# Fitting a Four-Helix Minibinder to a HAD-Domain Protein

The target is a HAD domain-containing protein from Chitinibacteraceae, a member of a large superfamily made up mostly of hydrolases. The binder is a 79-residue minibinder built from four helices.

Target sequence: MDPKSSIFIYLDFDGVLHQDGEPAIDENGRLCKNPNLFCWLDDLQHVLNDFEDVRIIVSSDWRRLFEDETLIRLLGNVGSRFSGVVECTNSERYVEILQDASNRKIIYWLAIDDHESIEVAAPSDERLIFCRPDKGIGELAKQEELKQKIRALQKKIQSP

Starting binder sequence: METLRERQRRAIDRLMRTDPVFQSSENRELVERFLSLLDNYDENPGSLADFRASLSEKERRLIREVEKAFRRVEAVFEQ

Predicted complex (target, then binder):
């Protein structure tokens, strides 16, 4: 597969694959278990099953703590699509993604994210899919938006 | 064998080395105080609440990032 003809998804975790915002430490100083982590991973998998050539670059803050092998394992059945992580900088999320895509010379990409810099830019940038942090990619409208945007990019690749 | 807490401490140490927000001695000291209070919670149950009440908004955001790192490490440890 020609790397320049592949479609890349910049994938956030918190607020996309599971709800963000729950306290991590309770009133007794103990970690709160969160049984819902990655609860929307299956939804992402179902969307991507129709699209063989879609690759994933991890943009999540989880990349600051873990090596690629751990990120691949956390991604379960979509982990085979893993193609790297966004380089950690001090820029806001949208800028980090733009810089990464430019550095990799990626032409065809989407970003799925709940960060405020993505929310602000999404009305003006078709590559961005803003998720509500309490619904993520579990929201059917976002799953349909992702499908339609992948198909639109596939058409561009076929008819540059 | 490395315990969950040892993994969490190692992750925080890595974060403090690599993220510029943790480069100030004041921020590092705040994080170390938080970690000490967590380690000694059973000995001083009210101290964590008092600590949280004393935080500025900026300090509260810093501590929230440490808490998120704890949860992420716990999630990986349980796999």
């Amino acid at each position: 597969m020609d790397p320049k003809s592949s479609i890349f998804i910049y994938l956030d975790f918190d607020g996309v694959l599971h709800q963000d915002g729950e306290p991590a430490i309770d009133e007794n100083g103990r970690l709160c278990k969160n049984p819902n982590l990655f609860c929307w991973l299956d939804d992402l998998q179902h969307v991507l099953n129709d699209f063989e050539d879609v690759r994933i670059i991890v943009s999540s803050d989880w990349r600051r703590l873990f090596e690629d092998e751990t990120l691949i394992r956390l991604l379960g059945n979509v982990g085979s699509r893993f193609s790297g992580v966004v380089e950690c900088t001090n820029s806001e999320r949208y800028v980090e993604i733009l810089q990464d895509a430019s550095n990799r010379k990626i032409i065809y990409w989407l970003a799925i994210d709940d960060h405020e810099s993505i929310e602000v830019a999404a009305p003006s940038d078709e590559r961005l899919i803003f998720c509500r942090p309490d619904k993520g990619i579990g929201e059917l409208a976002k799953q349909e938006e992702l499908k339609q945007k992948i198909r639109a990019l596939q058409k561009k690749i076929q008819s540059p | 064998m490395e315990t969950l807490r040892e993994r969490q401490r190692r992750a925080i140490d890595r974060l403090m080395r690599t993220d510029p927000v943790f480069q100030s001695s004041e921020n590092r000291e705040l994080v170390e105080r938080f970690l000490s209070l967590l380690d000694n919670y059973d000995e001083n149950p009210g101290s964590l609440a008092d600590f949280r009440a004393s935080l500025s908004e900026k300090e509260r955001r810093l501590i929230r990032e440490v808490e998120k790192a704890f949860r992420r490490v716990e999630a990986v440890f349980e796999q």

The starting design lays helix 4 along the target, with helices 1 and 2 contributing from either side. On helix 4, the binder's R72 forms a salt bridge with target D14 and rests against W62, L65 and F66, while R71 reaches the loop at E22 and P23. Helix 1 offers R14, paired with target E67. Helix 2 places Y41 and L38 beside target N28 and G29.

Structures and outcomes alike come from computer prediction; none has been tested by experiment. Each candidate is built on the best design so far and replaces it only if it is predicted to be better.

## 1. Y41F + F70L + R72I

The first candidate carries three replacements: Y41F on helix 2, and F70L and R72I on helix 4. It is predicted to bind better than the starting design and becomes the best design so far. F41 loses the tyrosine's hydrogen bond to the backbone of target E27 but still rests on N28. L70 makes only light contact with L31. I72 gives up the salt bridge with D14 yet keeps W62, L65 and F66. An uncharged side chain may suit that largely nonpolar patch, though the three replacements cannot be separated.

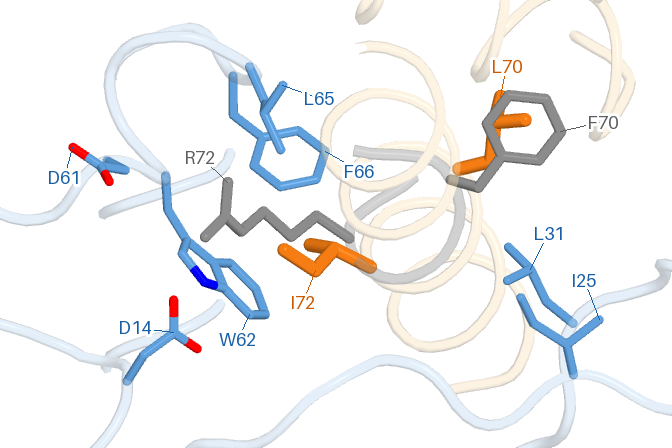
Close-up of R72I and F70L, with the old side chains gray, the new ones orange and target residues including D14, L31, W62, L65 and F66 blue. Here and below, any dashes link polar atoms that lie close in one sampled model; the text counts only contacts that most of the models share.

## 2. R52L + K58R + R71A

This candidate combines R52L on helix 3 with K58R and R71A on helix 4. It ranks level with the best design so far, which stays unchanged. R52 only grazed target G29, and L52 has no lasting contact; position 58 has none before or after. At position 71, arginine's contacts with P23 and L31 shrink to a light brush against L31 and C32. New contacts elsewhere, such as the binder's F41 against G29, may offset that loss.

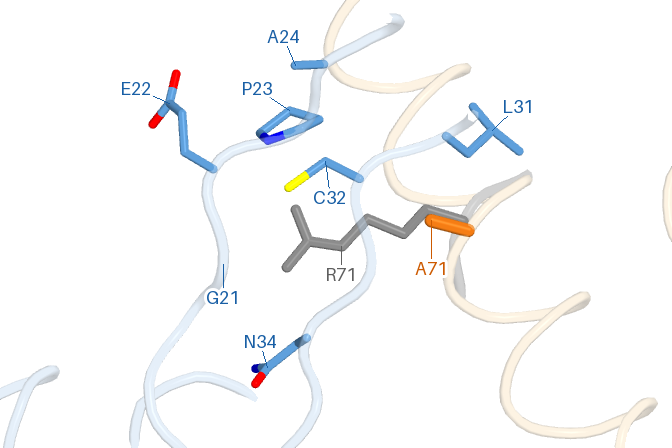
Close-up of R71A, with target residues including E22, P23, L31 and C32.

## 3. R7Y + E67I

Here R7Y on helix 1 joins E67I on helix 4. The candidate comes out ahead in the prediction and is carried forward. The binder's R7 sat near target R73, which has the same charge; Y7 instead rests against F66. At position 67, glutamate leaned on L31, while isoleucine settles among P23, A24 and I25. Both changes plausibly help by putting less charge against nonpolar surface, but the pair was tested only together.

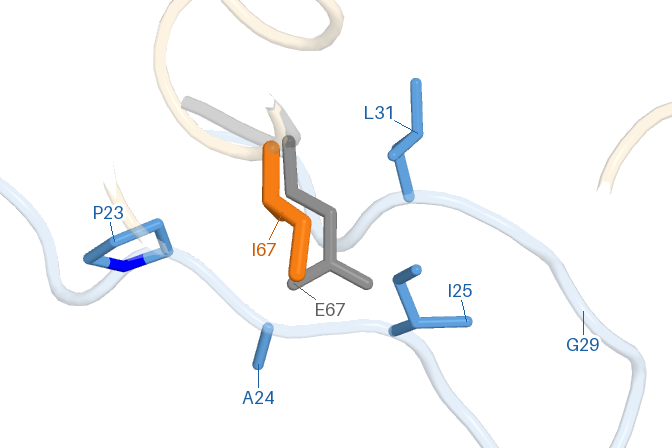
Close-up of E67I, with target residues P23, A24, I25, G29 and L31.

## 4. R64F + A69H

Both replacements, R64F and A69H, lie on helix 4. The candidate scores far below the best design so far and is set aside. The binder's R64 forms a salt bridge with target E22 and touches P23; F64 keeps only P23. H69 still meets L65, as A69 did. Nearby, the binder's K68 loses its salt bridge with D14. The loss of positive charge facing an acidic stretch of target is a likely contributor, although A69H may share the blame.

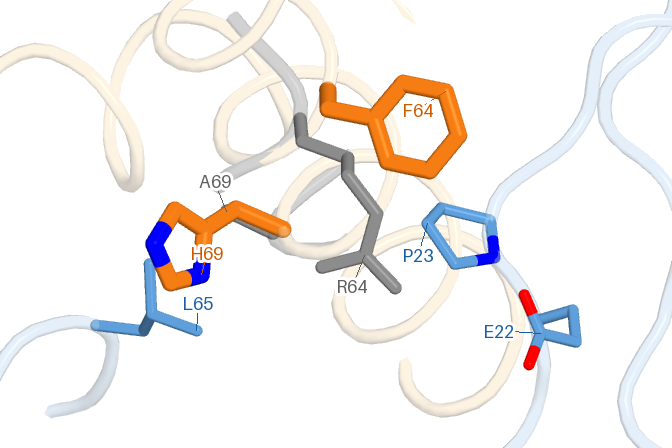
Close-up of R64F and A69H, with target residues E22, P23 and L65.

## 5. Y7L + L15F

Two helix 1 positions change, Y7L and L15F. The candidate is predicted to bind more weakly, so the best design so far stands. L7 loses the tyrosine's contact with target F66. F15 keeps its neighbors, R64 and L65, along with the backbone-to-backbone hydrogen bond to R64. Close by, the binder's T18 loses its own backbone hydrogen bond to R64 and its contact with C88, while D19 gains a salt bridge with R64. Losing the aromatic ring beside F66 may matter, but L15F could also have disturbed the helix's end.

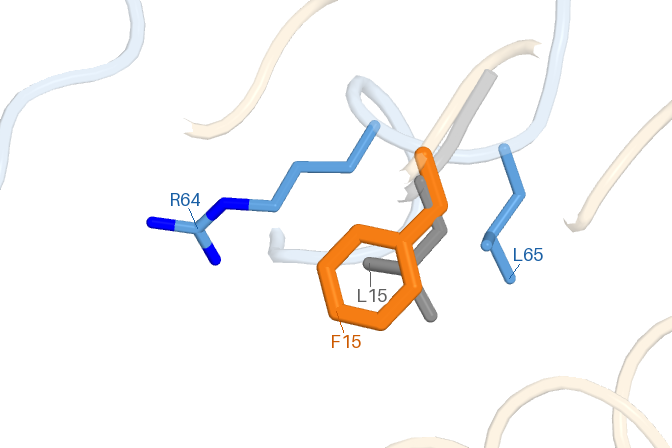
Close-up of L15F, with target residues R64 and L65.

## 6. R10V + L70M

R10V on helix 1 is paired with L70M on helix 4. This candidate ranks worse and is not kept. Position 10 has no lasting target contact with either residue, and M70 rests on L31 just as L70 did. The one recorded loss is indirect: the binder's Y7 no longer meets F66. That may be part of the cost, but the contacts do not show which replacement is responsible.

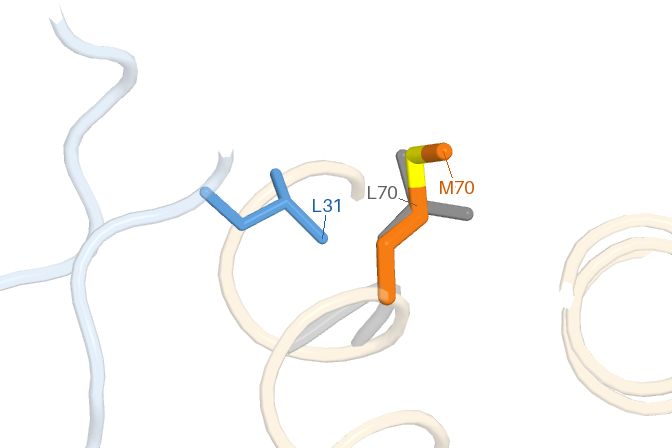
Close-up of L70M, with target residue L31.

## 7. P20A + E78W

P20A, in the loop after helix 1, is combined with E78W near the end of helix 4. The candidate scores about the same as the best design so far, which remains in place. A20 still rests against target N90. W78 abandons the salt bridge that E78 made with target K33, and the binder's R71 also loses its contact with K33. Meanwhile, the binder's R10 gains a salt bridge with E67, which may compensate.

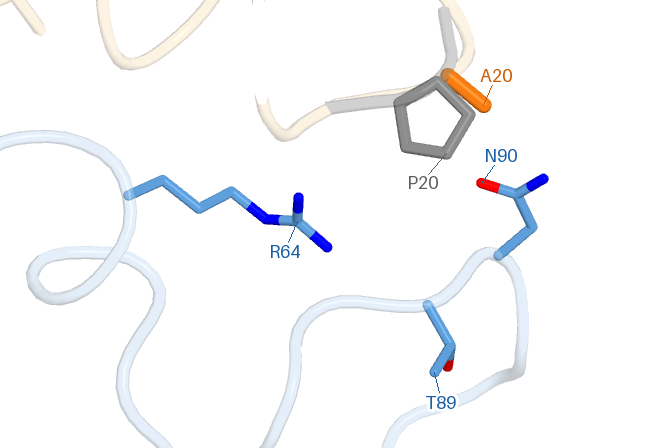
Close-up of P20A, with target residues R64, T89 and N90.

## 8. P20V + E78M

The same two positions receive P20V and E78M. Again there is no clear change in predicted binding, and the best design so far is retained. V20 keeps the contact with target N90, and M78 loses the salt bridge with K33. The binder's R71 trades K33 for N34. The simplest inference is that the pairing of E78 with K33 adds little to the prediction, perhaps because it sits near the binder's free end.

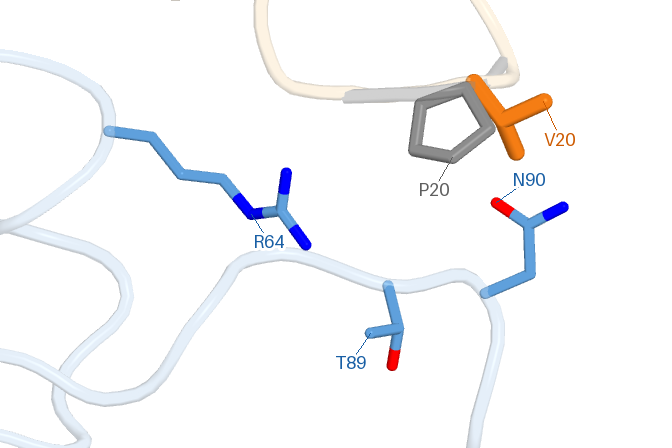
Close-up of P20V, with target residues R64, T89 and N90.

## 9. R5K

R5K is a single replacement near the start of helix 1. The candidate comes out even with the best design so far, which is kept. Neither arginine nor lysine has a lasting target contact here, and both carry a positive charge, so a neutral result is unsurprising. The small contacts gained elsewhere, T18 against target R64 and L38 against I25, bring no visible advantage.

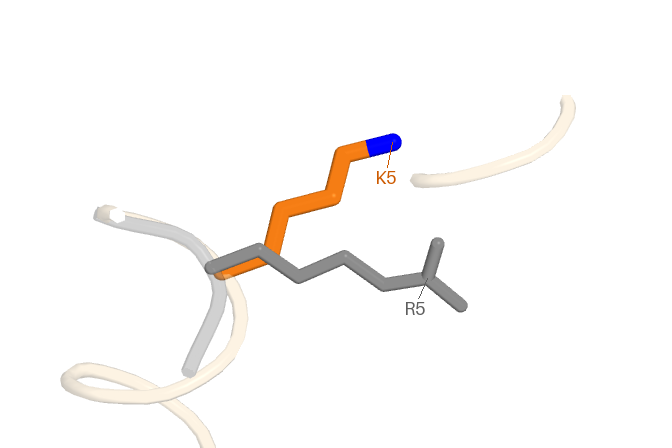
Close-up of R5K, where no target residue is close enough to be drawn.

## 10. I67V + K68L

Neighboring helix 4 positions change together, I67V and K68L. The candidate falls behind in the prediction and is dropped. V67 keeps all three of isoleucine's contacts: P23, A24 and I25. K68 held salt bridges with target D14 and D20, and L68 retains only its contact with P23. The binder's R71 also loses a hydrogen bond to the backbone of G21. Removing a positive charge that faces two aspartates is the likelier cause, but I67V is not cleared.

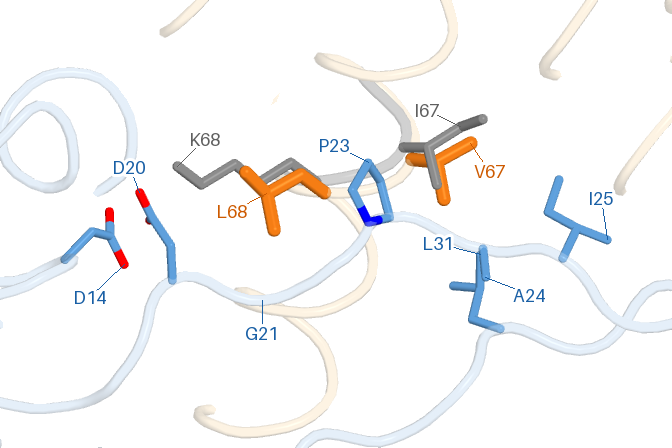
Close-up of I67V and K68L, with target residues including D14, D20, P23, A24 and I25.

## 11. R14Q + A69R

R14Q on helix 1 is joined by A69R on helix 4. The candidate ranks far worse, and the best design so far is unchanged. The binder's R14 lies across R64, L65, F66 and E67, and its side chain hydrogen-bonds to the backbone of F66. Q14 only skims R64, L65 and E67. R69 gains a salt bridge with D61 and still meets L65, yet this does not rescue the candidate. Glutamine's shorter, uncharged side chain probably cannot replace arginine's reach, though A69R may add to the damage.

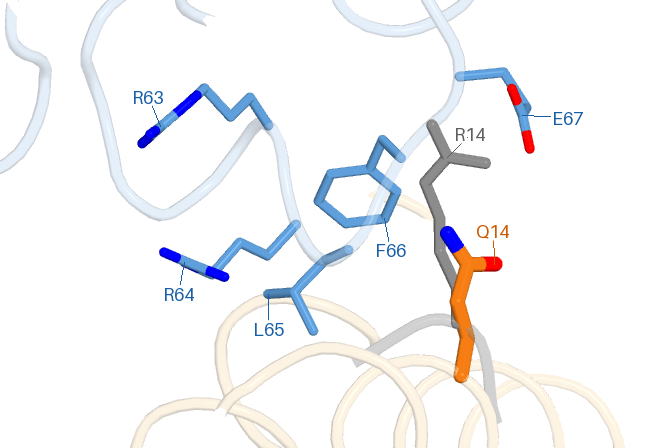
Close-up of R14Q, with target residues R63, R64, L65, F66 and E67.

## 12. R14A + F41N + V76M

Three helices change: R14A on helix 1, F41N on helix 2 and V76M on helix 4. The candidate is predicted to bind much more weakly and is rejected. A14 keeps only slight contact with target R64, and N41 only slight contact with N28 and G29. M76, by contrast, holds F66 and L74 and adds W62. The shrunken contacts at positions 14 and 41 are the likelier sources of the loss, but they cannot be told apart.

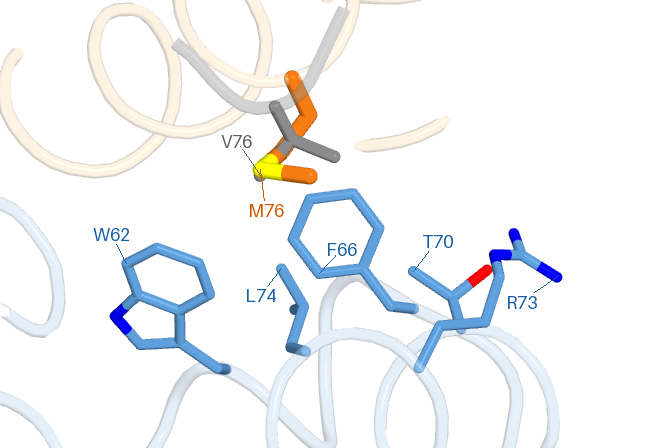
Close-up of V76M, with target residues W62, F66, T70, R73 and L74.

## 13. R14I + F41H + R64M

This candidate carries R14I on helix 1, F41H on helix 2 and R64M on helix 4. It scores far below the best design so far, which stays. I14 makes only faint contact with target R64, L65 and E67. H41 still rests on N28 and G29 and adds a hydrogen bond to the backbone of N28. M64 keeps P23 but loses the salt bridge with E22. Two arginines give way to uncharged side chains, a plausible reason for the drop, although no single replacement is isolated.

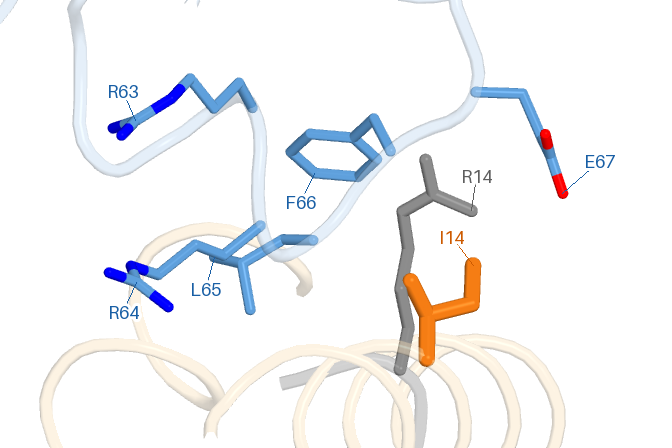
Close-up of R14I, with target residues R63, R64, L65, F66 and E67.

## 14. Y7F + L15D + L38I

Y7F and L15D on helix 1 are combined with L38I on helix 2. The candidate ranks below the best design so far and is not carried forward. F7 still meets target F66. D15 gains a salt bridge with R64 and keeps L65, but the binder's T18 loses its backbone hydrogen bond to R64. I38 touches I25 lightly and no longer reaches G29. The new salt bridge evidently does not make up for the other effects; the contacts do not settle which one dominates.

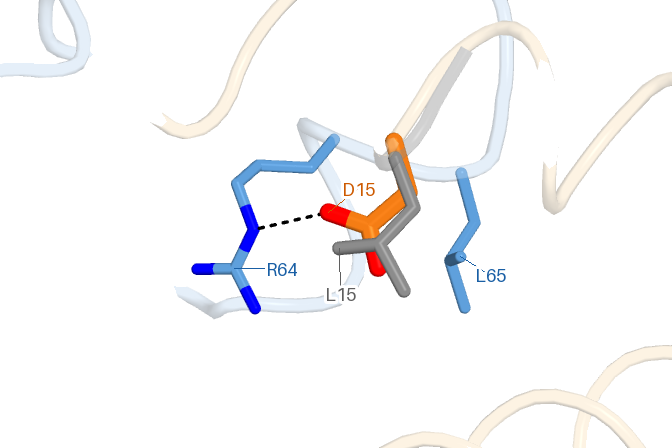
Close-up of L15D, with target residues R64 and L65.

## 15. A11W

A11W is a single replacement on helix 1. The candidate comes out far behind in the prediction and is discarded. W11 still rests on target L65, as A11 did, but its surroundings suffer: the binder's Y7 loses F66, and R14 loses its contacts with R64 and L65. Tryptophan is much larger than alanine, so crowding at this close approach is a reasonable inference.

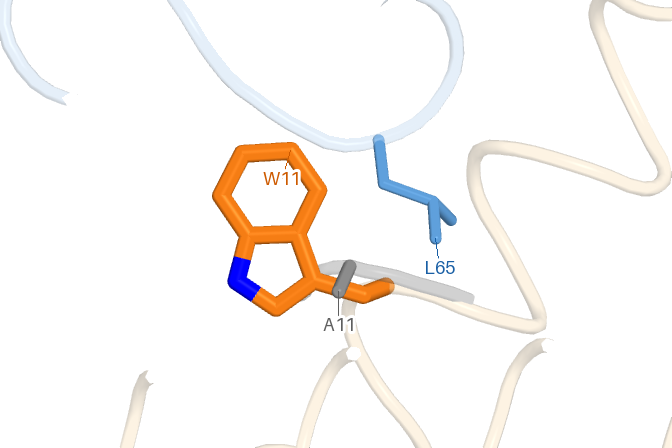
Close-up of A11W, with target residue L65.

## 16. F34K

F34K alone is made on helix 2. The candidate is predicted to bind worse, and the best design so far holds its place. F34 rests against target I25, while K34 finds no lasting contact. The binder's F41 also loses G29, and K68 loses its salt bridge with D14. A new salt bridge between the binder's R10 and E67 does not balance the account. A charged lysine is probably a poor partner for nonpolar I25.

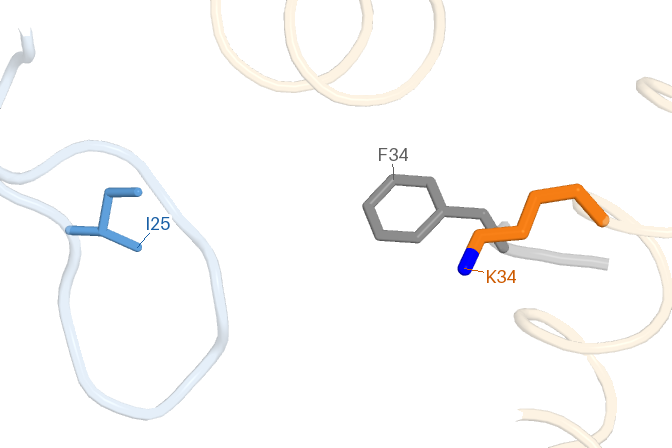
Close-up of F34K, with target residue I25.

## 17. L38F

L38F, also on helix 2, is tested alone. The candidate scores above the best design so far and takes its place. L38 had only slight contact with target I25 and G29; F38 rests firmly on I25 and L31. On helix 4, the binder's R71 gains P23 and E74 gains L31. The larger aromatic side chain likely fills space beside these nonpolar residues that leucine left underused.

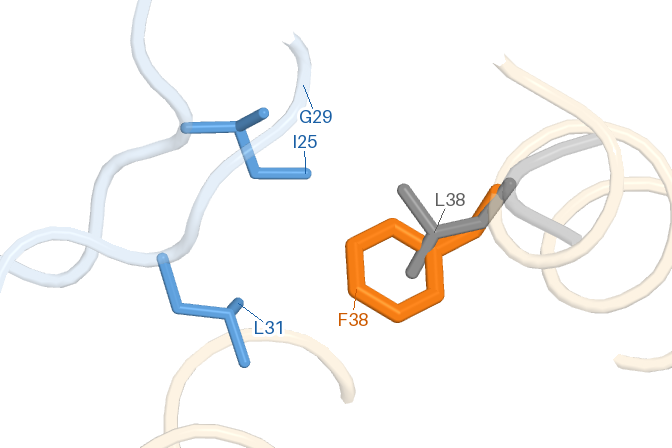
Close-up of L38F, with target residues I25, G29 and L31.

## 18. Q8L + D19E + R64D

Q8L on helix 1, D19E in the following loop and R64D on helix 4 are tried together. The candidate ranks far behind the best design so far, which is retained. L8 loses a slight contact with L31. E19 stays against target R64 and adds a salt bridge with it. D64 loses both the salt bridge with E22 and the contact with P23, and the binder's F34 and F38 lose I25. Placing a negative charge near acidic E22 is the most likely fault, though the replacements were not separated.

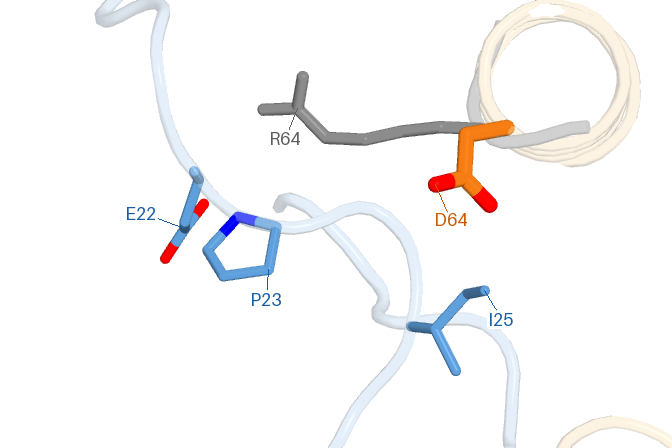
Close-up of R64D, with target residues E22, P23 and I25.

## 19. L70M + E78Y

Two helix 4 replacements, L70M and E78Y, make up this candidate. It is predicted to bind about as well as the best design so far, which is kept. M70 rests on target L31 just as L70 did. Y78 gives up the salt bridge with K33, and the binder's E74 loses L31. Leucine and methionine are both nonpolar and of similar size, which may explain why position 70 accepts either here.

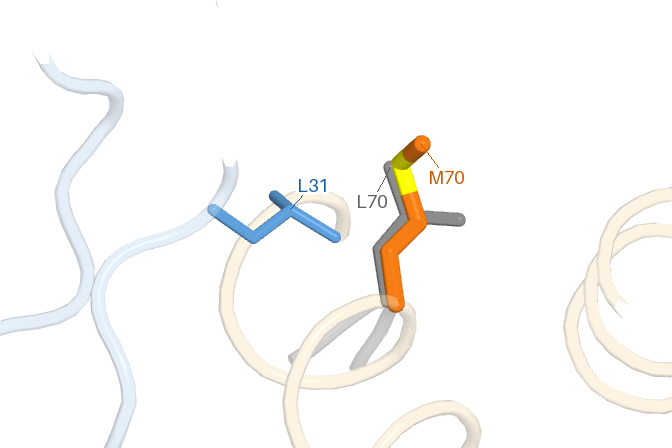
Close-up of L70M, with target residue L31.

## The best design overall

The best design overall is the one created by L38F. Relative to the start it carries R7Y, L38F, Y41F, E67I, F70L and R72I. It ranks far better than the starting design, and its modelled interface is a confident one.

Final binder sequence: METLREYQRRAIDRLMRTDPVFQSSENRELVERFLSLFDNFDENPGSLADFRASLSEKERRLIREVIKALRIVEAVFEQ

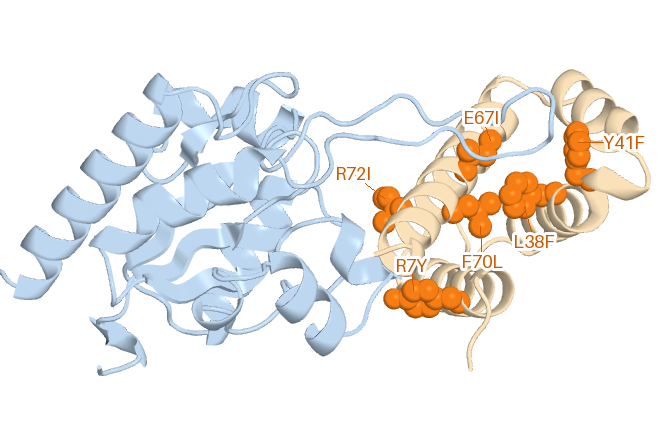
The whole final complex, with the target pale blue, the binder pale orange and the side chains that differ from the start shown as orange spheres.

## What this target wants from a binder

The predictions favor nonpolar side chains, several of them aromatic, around target I25 and L31. The clearest evidence is on helix 2, where single replacements show phenylalanine outranking lysine at position 34 and leucine at position 38. Isoleucine at 67 fits the same region, and isoleucine at 72 suits W62, L65 and F66, though both arrived with other replacements.

They also favor positive charge opposite the target's acidic residues. The binder's R64 faces E22, and K68 faces D14 and D20. Every candidate that replaces either one ranks lower, always in company with other changes. R14 follows the same pattern: glutamine, alanine and isoleucine all appear in candidates that fall far behind, so its long, charged side chain seems worth keeping.

Space is limited where helix 1 meets L65. A11 should stay small, since tryptophan alone is costly. Tyrosine at 7 and phenylalanine at 41 are sensible defaults, because candidates altering them score lower, but neither position was tested alone.

Other places look forgiving. Position 5 accepts lysine, position 20 accepts alanine or valine, and position 78 can lose its salt bridge with K33 without a clear penalty. Even R71, despite its many contacts, gives way to alanine in a candidate that ranks level. A visible contact is therefore not proof of an important one. The predictions advise against placing charge beside I25, removing positive charge near E22, D14 and D20, or forcing bulk against L65.